# Reading a minibinder's interface with a polyketide cyclase

The starting design is a helical minibinder of 72 residues that lays its third helix across loops and a helix of its target, a polyketide cyclase from Gammaproteobacteria. Every structure and outcome here is a computed prediction, and none has been measured in the laboratory.

Target sequence: MLVFEHDFEVSALVVWRVIGTPNRVDWVPGVESCDLDGNVRTLDLPGAGTIQERIVTLDSEAYRLVYQCISSPMPLEHHEASMQLMVIAPNRCQLRWQAEIRPTAFEPFLQDSMQGALQQLLEVVAKEAASVTD

Starting design: SPAAQRLIRRLRRAIAALQDPRHARLRRHVEEHLRDVEDIAANSDPRTPLGQTKLRNLRLITDIFRELVAQA

Folding the sequences together gives this model.
């Protein structure tokens, strides 16, 4: 189980506008577009090929997204991830981003990818927050 | 590029080690990855940020396939 946590000094609504829009990928490094057809999104990962992810849960009232990789060039047996926002205050929230992958040999790749995506997410959220206030 | 050529050599050795029919699915995944490495080697500039990201991911995935082959 991979787990990332981050406290944002902005409202949960601002963060959710970025992560709660399943075909929005400007926060994902090296991914230029995302096609969403029903509850399945298709992405081209740089150096890792084309993947499809099923959106299992999209709950904008609970600030919860759950998704699974259902097609990949990598020989995955299982992948599921969740992004959960917890409201701490009107302008403060915590993200908990979890993932499970099998075979576990793929954990180093997934950890590296999620860590890079988290860093870019911080930048995108900061820009989103600035544009909302003015 | 020398980095991409090293990955290609390692993947070809891995494919050669997977000739038993029991490993046909894994062999096909390694073969598909090899094609991705060859394509990126021919079509991407490794000095750009995107090219660096591609090469990093190719290397990580190659290392994982080598581990899976060693366990097969």
């Amino acid at each position: 189980m991979l787990v990332f946590e981050h406290d944002f000094e902005v409202s949960a609504l601002v963060v959710w506008r970025v992560i709660g829009t399943p075909n929005r990928v400007d926060w994902v490094p090296g991914v230029e577009s995302c096609d969403l057809d029903g509850n399945v999104r298709t992405l081209d990962l740089p150096g890792a090929g084309t993947i499809q992810e099923r959106i299992v849960t999209l709950d904008s009232e609970a600030y919860r997204l759950v998704y699974q990789c259902i097609s990949s060039p990598m020989p995955l047996e299982h992948h599921e991830a969740s992004m959960q926002l917890m409201v701490i205050a009107p302008n403060r929230c915590q993200l908990r981003w979890q993932a499970e992958i099998r075979p576990t040999a793929f954990e180093p790749f997934l950890q590296d990818s999620m860590q890079g995506a988290l860093q870019q997410l911080l930048e995108v959220v900061a820009k989103e927050a600035a544009s909302v206030t003015d | 590029s020398p980095a991409a050529q090293r990955l290609i050599r390692r993947l070809r050795r891995a494919i050669a080690a997977l000739q038993d029919p029991r490993h046909a699915r894994l062999r096909r995944h390694v073969e598909e990855h090899l094609r991705d490495v060859e394509d990126i080697a021919a079509n991407s500039d490794p000095r750009t940020p995107l090219g660096q990201t591609k090469l990093r991911n190719l290397r990580l995935i190659t290392d994982i396939f080598r581990e899976l082959v060693a366990q097969a």

Along the binder's third helix, L50, T53, K54, N57 and L58 meet the target loops carrying G30, P46 and G47. Binder R56, L60, I61, I64 and L68 face the target helix bearing A105, F106, F109 and D112. Binder F65, together with H29 from the second helix, rests against the target loop around P75. All mutations below are in the binder.

## The third helix and the surface beneath it

Binder N57 donates a hydrogen bond to the backbone of target P46 and lies against target G47 and F109. What does N57→L do?

Prediction: The mutant is expected to bind far worse, and it cannot be placed on the target with confidence. Leucine is close to asparagine in size, but its side chain cannot form hydrogen bonds, which suggests that the link to the backbone matters.

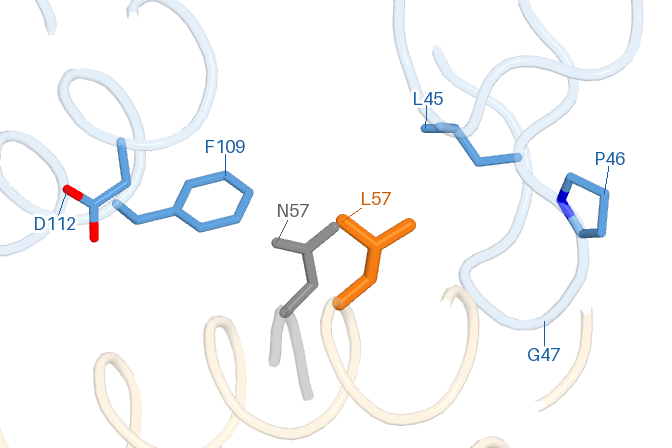
N57→L, with the old side chain in gray, the new one in orange, and target residues including P46, G47 and F109 in blue. These views use one predicted model apiece and draw its polar contacts as dashes; the text follows the consensus of the predictions, so the two can differ.

Binder F65 rests its ring on target P75. How does the smaller, branched side chain of F65→I fare?

Prediction: The modelled interface improves, and this becomes the best design so far. I65 only grazes target P75, but the second helix gains contacts: binder L26 meets that proline, while binder R25 and H29 hydrogen-bond to the target backbone at L76 and S72, respectively. Binder L60 loses touch with target D112. The benefit may come from how the neighboring helix settles.

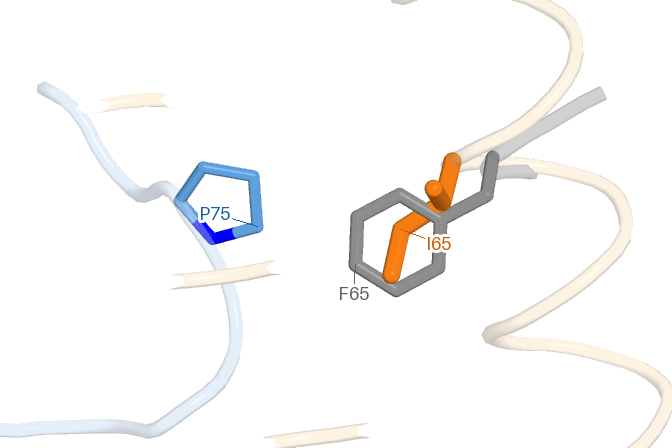
F65→I beside target P75.

Binder R25 now bonds to the backbone of target L76, and binder I64 sits against target A105 and F106. What happens with two aromatic replacements, R25→Y + I64→F?

Prediction: The pair is computed to destabilize the complex severely, leaving no reliable binding arrangement. A rigid ring at position 64 might crowd the target helix, but the effects of the two mutations cannot be separated.

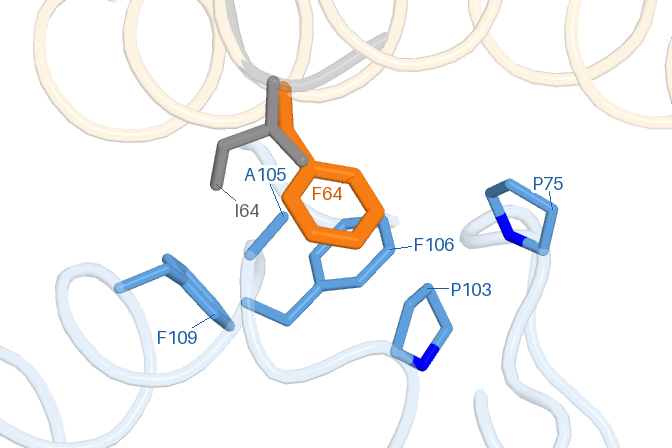
I64→F laid onto the earlier design's pose, near target A105, F106 and F109.

Aspartate has almost the shape of asparagine. With binder N57 bonded to the backbone of target P46, what follows from N57→D?

Prediction: The modelled interface deteriorates sharply, and the binder's position becomes uncertain. Aspartate normally has no side-chain hydrogen to donate, and its negative charge is probably unwelcome beside a backbone carbonyl and near target D112.

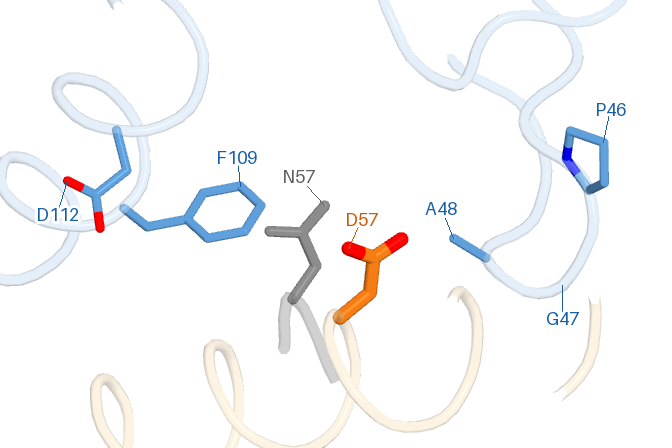
N57→D among target P46, G47, F109 and D112.

Binder N57 touches target P46, G47 and F109, while binder I64 touches target A105 and F106. How do the longer, flexible side chains of N57→K + I64→M compare?

Prediction: Binding is expected to be much worse, and no trustworthy placement emerges. Lysine can donate hydrogen bonds but may be costly to bury, and methionine may fit less snugly than isoleucine. Either or both could be responsible.

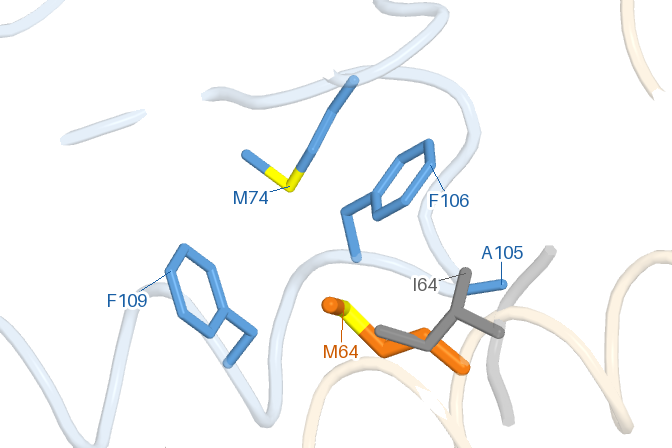
I64→M with target M74, A105, F106 and F109.

Binder K54 leans on target P46, and binder R56 forms a salt bridge with target D112. What is the effect of K54→Y + R56→F?

Prediction: This mutant is computed to bind far worse, with no well-defined position on the target. It replaces two positive charges with bulky rings, and phenylalanine cannot form the salt bridge. The pair alone does not show which change matters more.

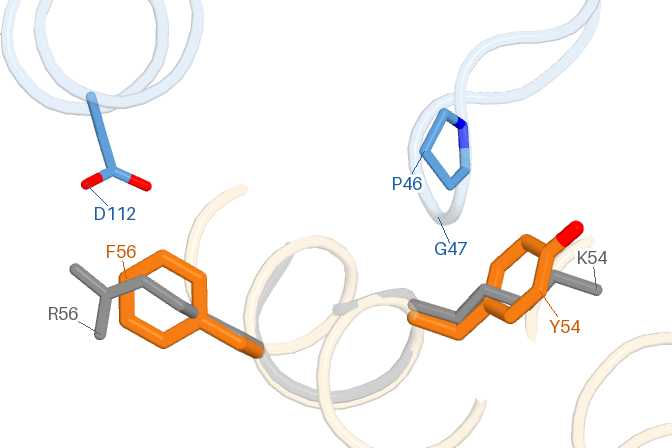
K54→Y + R56→F laid onto the earlier design's pose, beside target P46, G47 and D112.

Arginine offers several hydrogen-bond donors on a long arm. What does N57→R do where asparagine meets target P46, G47 and F109?

Prediction: The mutation is expected to destabilize the complex, so asparagine stays. R57 keeps those contacts, adds a hydrogen bond to the backbone of target P29 and reaches target L45. Nearby, binder T53 loses target P46 as binder L50 gains it, and binder R56 and L60 settle against target D112. These contacts do not readily explain the decline.

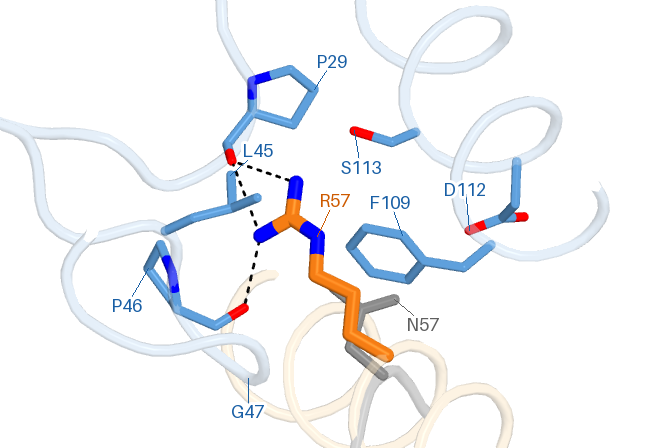
N57→R with target P29, L45, P46, G47 and F109.

## The target loops around P46 and P73

Binder H29 hydrogen-bonds to the backbone of target S72, P73 and M74 and also touches target P75. Binder K54 lies against target P46. What comes of H29→W + K54→M?

Prediction: The modelled interface deteriorates greatly. W29 lies against target P73, M74, P75 and F106 but makes none of histidine's hydrogen bonds, and M54 finds no lasting partner. Binder R25 shifts its bond from target L76 to M74, and binder H33 gains one to target G47. Lost contacts on either loop could account for the result.

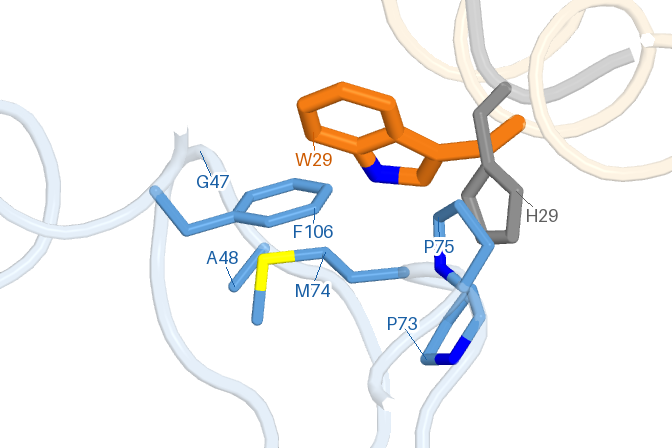
H29→W, with the old binder laid onto the new pose, near target P73, M74, P75 and F106.

Aromatic rings often stack well on proline, and binder K54 touches target P46. How does K54→Y do on its own?

Prediction: Far worse binding is expected, and the binder has no dependable placement. Tyrosine here is therefore damaging even with the R56 side chain left in place. The site may need a flexible side chain, a positive charge or both.

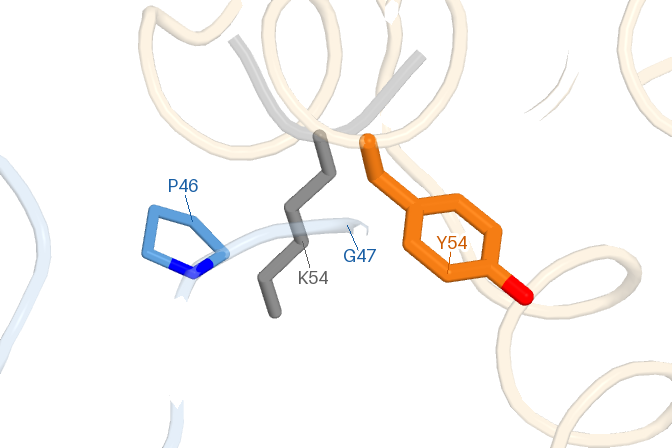
K54→Y laid onto the earlier design's pose, next to target P46 and G47.

Binder I65 makes only glancing contact with target P75. What if a ring returns through I65→Y?

Prediction: Computed binding is about the same, and isoleucine is kept. Y65 rests on target P75, and binder L50 and L60 pick up target G30 and D112, but the second-helix contacts that came with isoleucine disappear. These changes may cancel out. Since tyrosine is tolerated, size alone cannot explain isoleucine's advantage over phenylalanine.

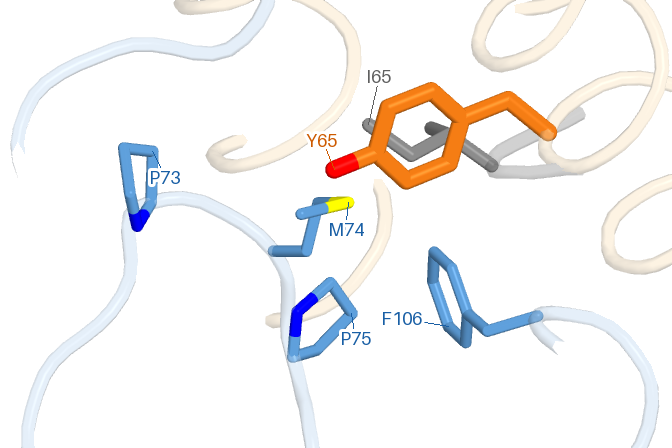
I65→Y near target P73, M74, P75 and F106.

Binder D36 just brushes target A48, G49 and P73, while binder T53 contacts target P46. What happens when both become hydrophobic in D36→I + T53→L?

Prediction: Together they are expected to stabilize the complex, and both join I65 in the best design so far. I36 fits against target G49 and P73, L53 spans target P29 and P46, and binder L60 regains target D112. Nonpolar side chains plausibly suit these proline and glycine surfaces, although neither mutation can be credited alone.

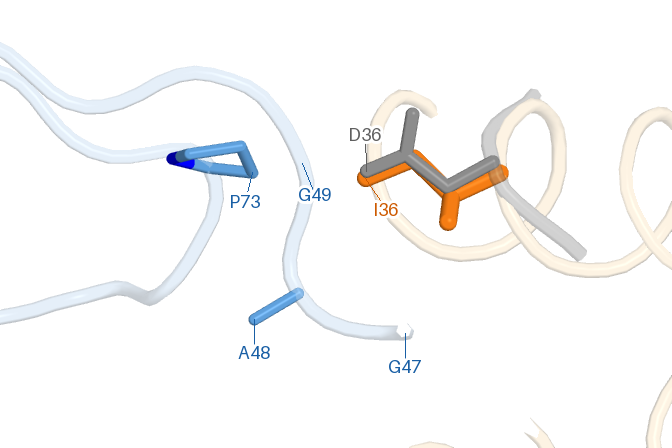
D36→I facing target G47, A48, G49 and P73.

Binder L58 covers target G47. What does trimming it with L58→A do?

Prediction: The modelled interface holds roughly level, and leucine remains. A58 hardly reaches target G47, but binder I36 now contacts that glycine, perhaps making up the difference.

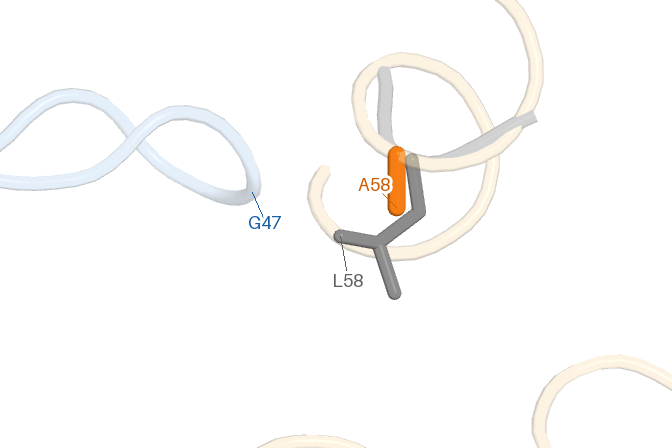
L58→A beside target G47.

Binder I36 touches target G49 and P73, and binder I61 nestles among target A48, M74 and F109. How does a change of hydrophobic shape, I36→L + I61→M, play out?

Prediction: The mutant is computed to bind worse and is set aside. L36 moves to target G47 and A48, while M61 trades target A48 for F106. Binder H29 also loses its hydrogen bonds to target S72 and M74. One or both isoleucines may help hold the second helix in line with that loop.

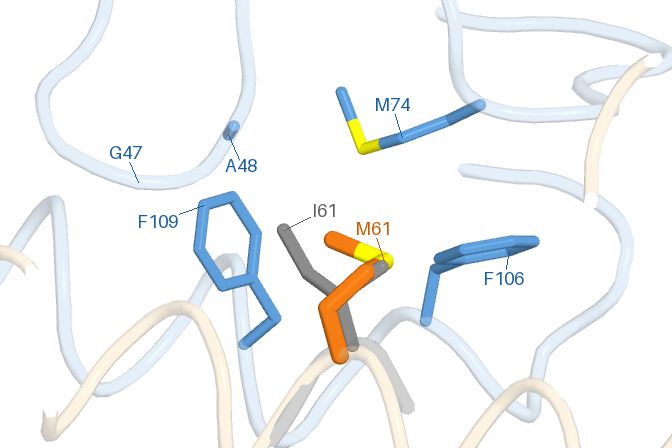
I61→M among target A48, M74, F106 and F109.

## The target helix and the rim of the site

Binder N57 still contacts target P46, G47 and F109, but the design now carries I36 and L53. What does N57→R do in this setting?

Prediction: Expected binding is essentially unchanged, so asparagine is retained. R57 preserves the bond to target P46 and adds one to target S113, while neighboring contacts shift in both directions. The same mutation is unfavorable in the earlier background, which suggests that arginine's fit depends on its surroundings.

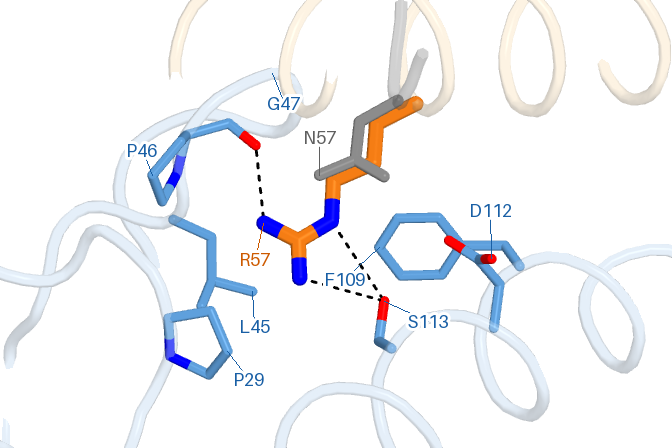
N57→R with target P46, G47, F109 and S113.

Binder L60 lies on target F109 and D112, and binder E67 scarcely reaches target A105. What results from L60→M + E67→R?

Prediction: The computed stability of the complex stays about the same, and neither mutation is adopted. M60 keeps leucine's partners and adds target P108, while R67 makes no consistent contact. Methionine seems able to do leucine's job here.

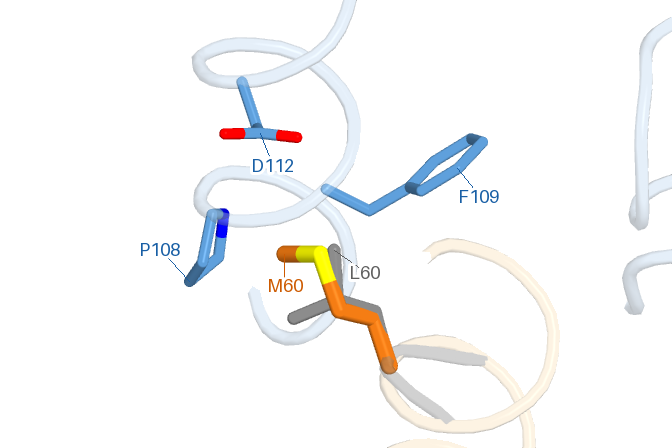
L60→M against target P108, F109 and D112.

Binder K54 rests against target P46. How does K54→R, which keeps the charge, compare?

Prediction: The two are expected to bind about equally, and lysine stays. R54 touches the same proline. Set beside the tyrosine mutant, this supports a preference for a long, flexible, positive side chain, though it does not separate charge from shape.

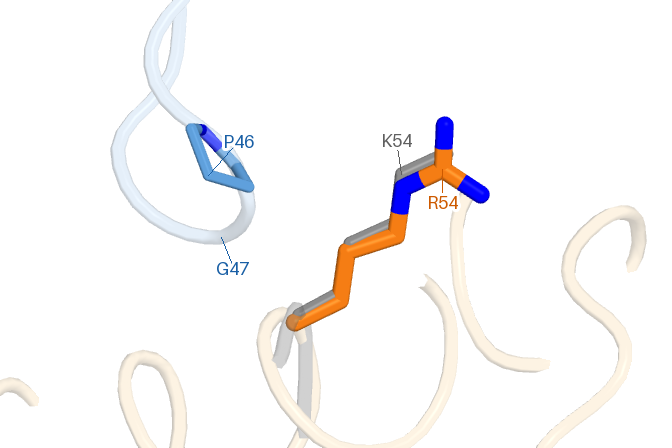
K54→R next to target P46 and G47.

Binder R25 hydrogen-bonds to the backbone of target L76. What happens when R25→A removes most of the side chain?

Prediction: There is little change in modelled binding, and the mutation is not carried forward. A25 has no regular contact with the target, and binder H29 loses its bond to target M74. The arginine's bond may be worth little because water can satisfy an exposed backbone group just as well.

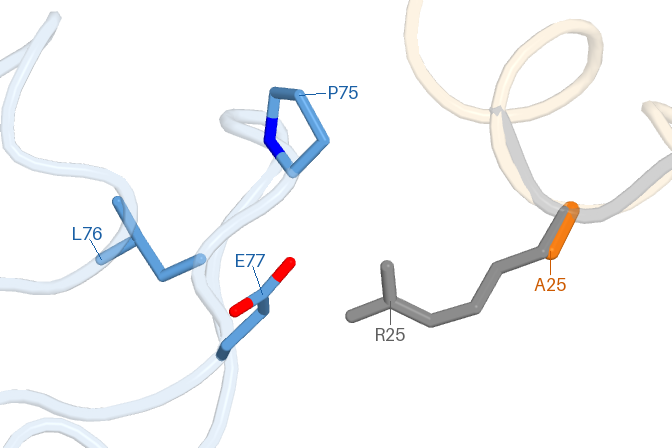
R25→A near target P75, L76 and E77.

Binder L50 now only skims target G30, E32 and P46. What is the effect of placing proline in the helix with L50→P?

Prediction: The modelled interface is about as good as before, and leucine is kept. P50 makes no persistent target contact. Position 50 lies near the start of the third helix, where proline is usually easier to accommodate, and there is probably little contact to lose.

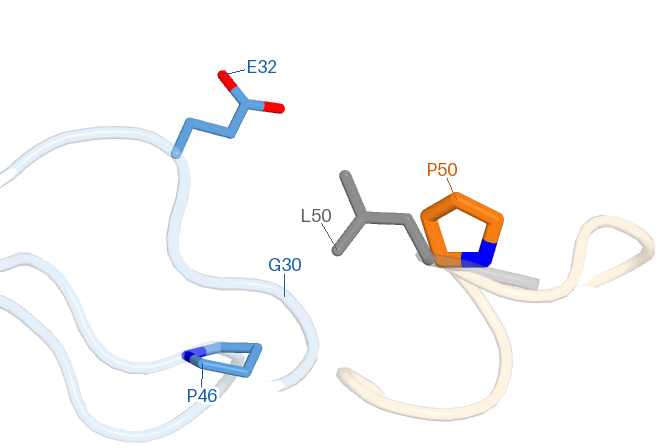
L50→P with target G30, E32 and P46.

Binder L60 contacts target F109 and D112. How does the much larger side chain of L60→W fare?

Prediction: The mutant is expected to bind much like the best design so far, which stays unchanged. Like methionine, tryptophan keeps both contacts and extends to target P108. The position appears to have spare room, but filling it brings no clear benefit.

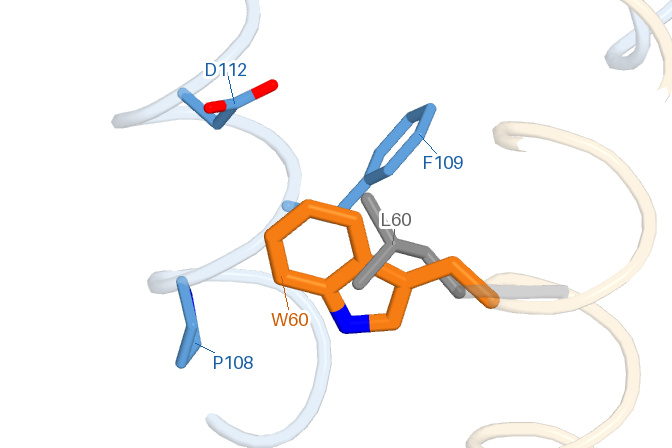
L60→W against target P108, F109 and D112.

## What this target wants from a binder

The best design overall carries D36→I + T53→L + F65→I. It is predicted to bind far better than the starting design, and its interface is modelled with confidence.

Final design: SPAAQRLIRRLRRAIAALQDPRHARLRRHVEEHLRIVEDIAANSDPRTPLGQLKLRNLRLITDIIRELVAQA

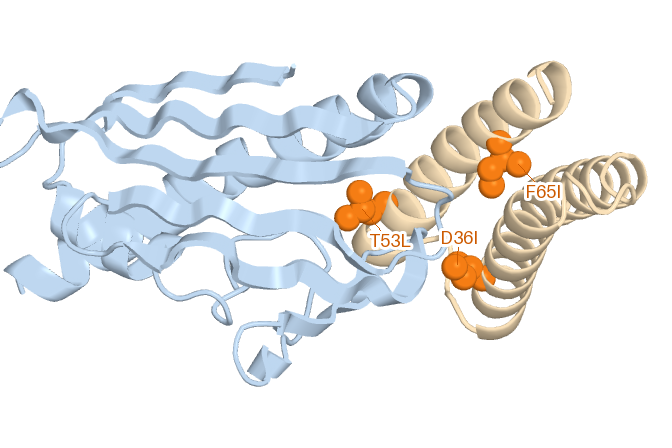
The whole final complex, with the target in pale blue, the binder in pale orange and the side chains that differ from the start as orange spheres.

The predictions favor a largely hydrophobic face with hydrogen-bond donors aimed at the backbone of the target's loops. The clearest case is binder position 57, where asparagine bonds to target P46 and arginine matches it only in the design carrying I36 and L53. Binder H29 appears to play a similar part along target S72 to M74, although it is never mutated alone. Binder position 54 favors lysine or arginine against target P46.

Around these residues, the predictions favor aliphatic side chains: binder I36 and L53, taken together, on the target's prolines and glycine, and isoleucine over phenylalanine at position 65, where tyrosine does about as well. Binder I61, I64 and L68 cover the patch around target F106 and F109, and binder R56 pairs with target D112, though their individual contributions are not isolated. There is more freedom at binder positions 25, 50, 58 and 60, each of which tolerates a very different side chain.

For predicted binding, the clearest things to avoid are leucine or aspartate at binder position 57 and tyrosine at 54. Tryptophan at 29, phenylalanine at 56 and replacements for the isoleucines at 36, 61 and 64 also call for caution, but the evidence against them comes only from double mutants.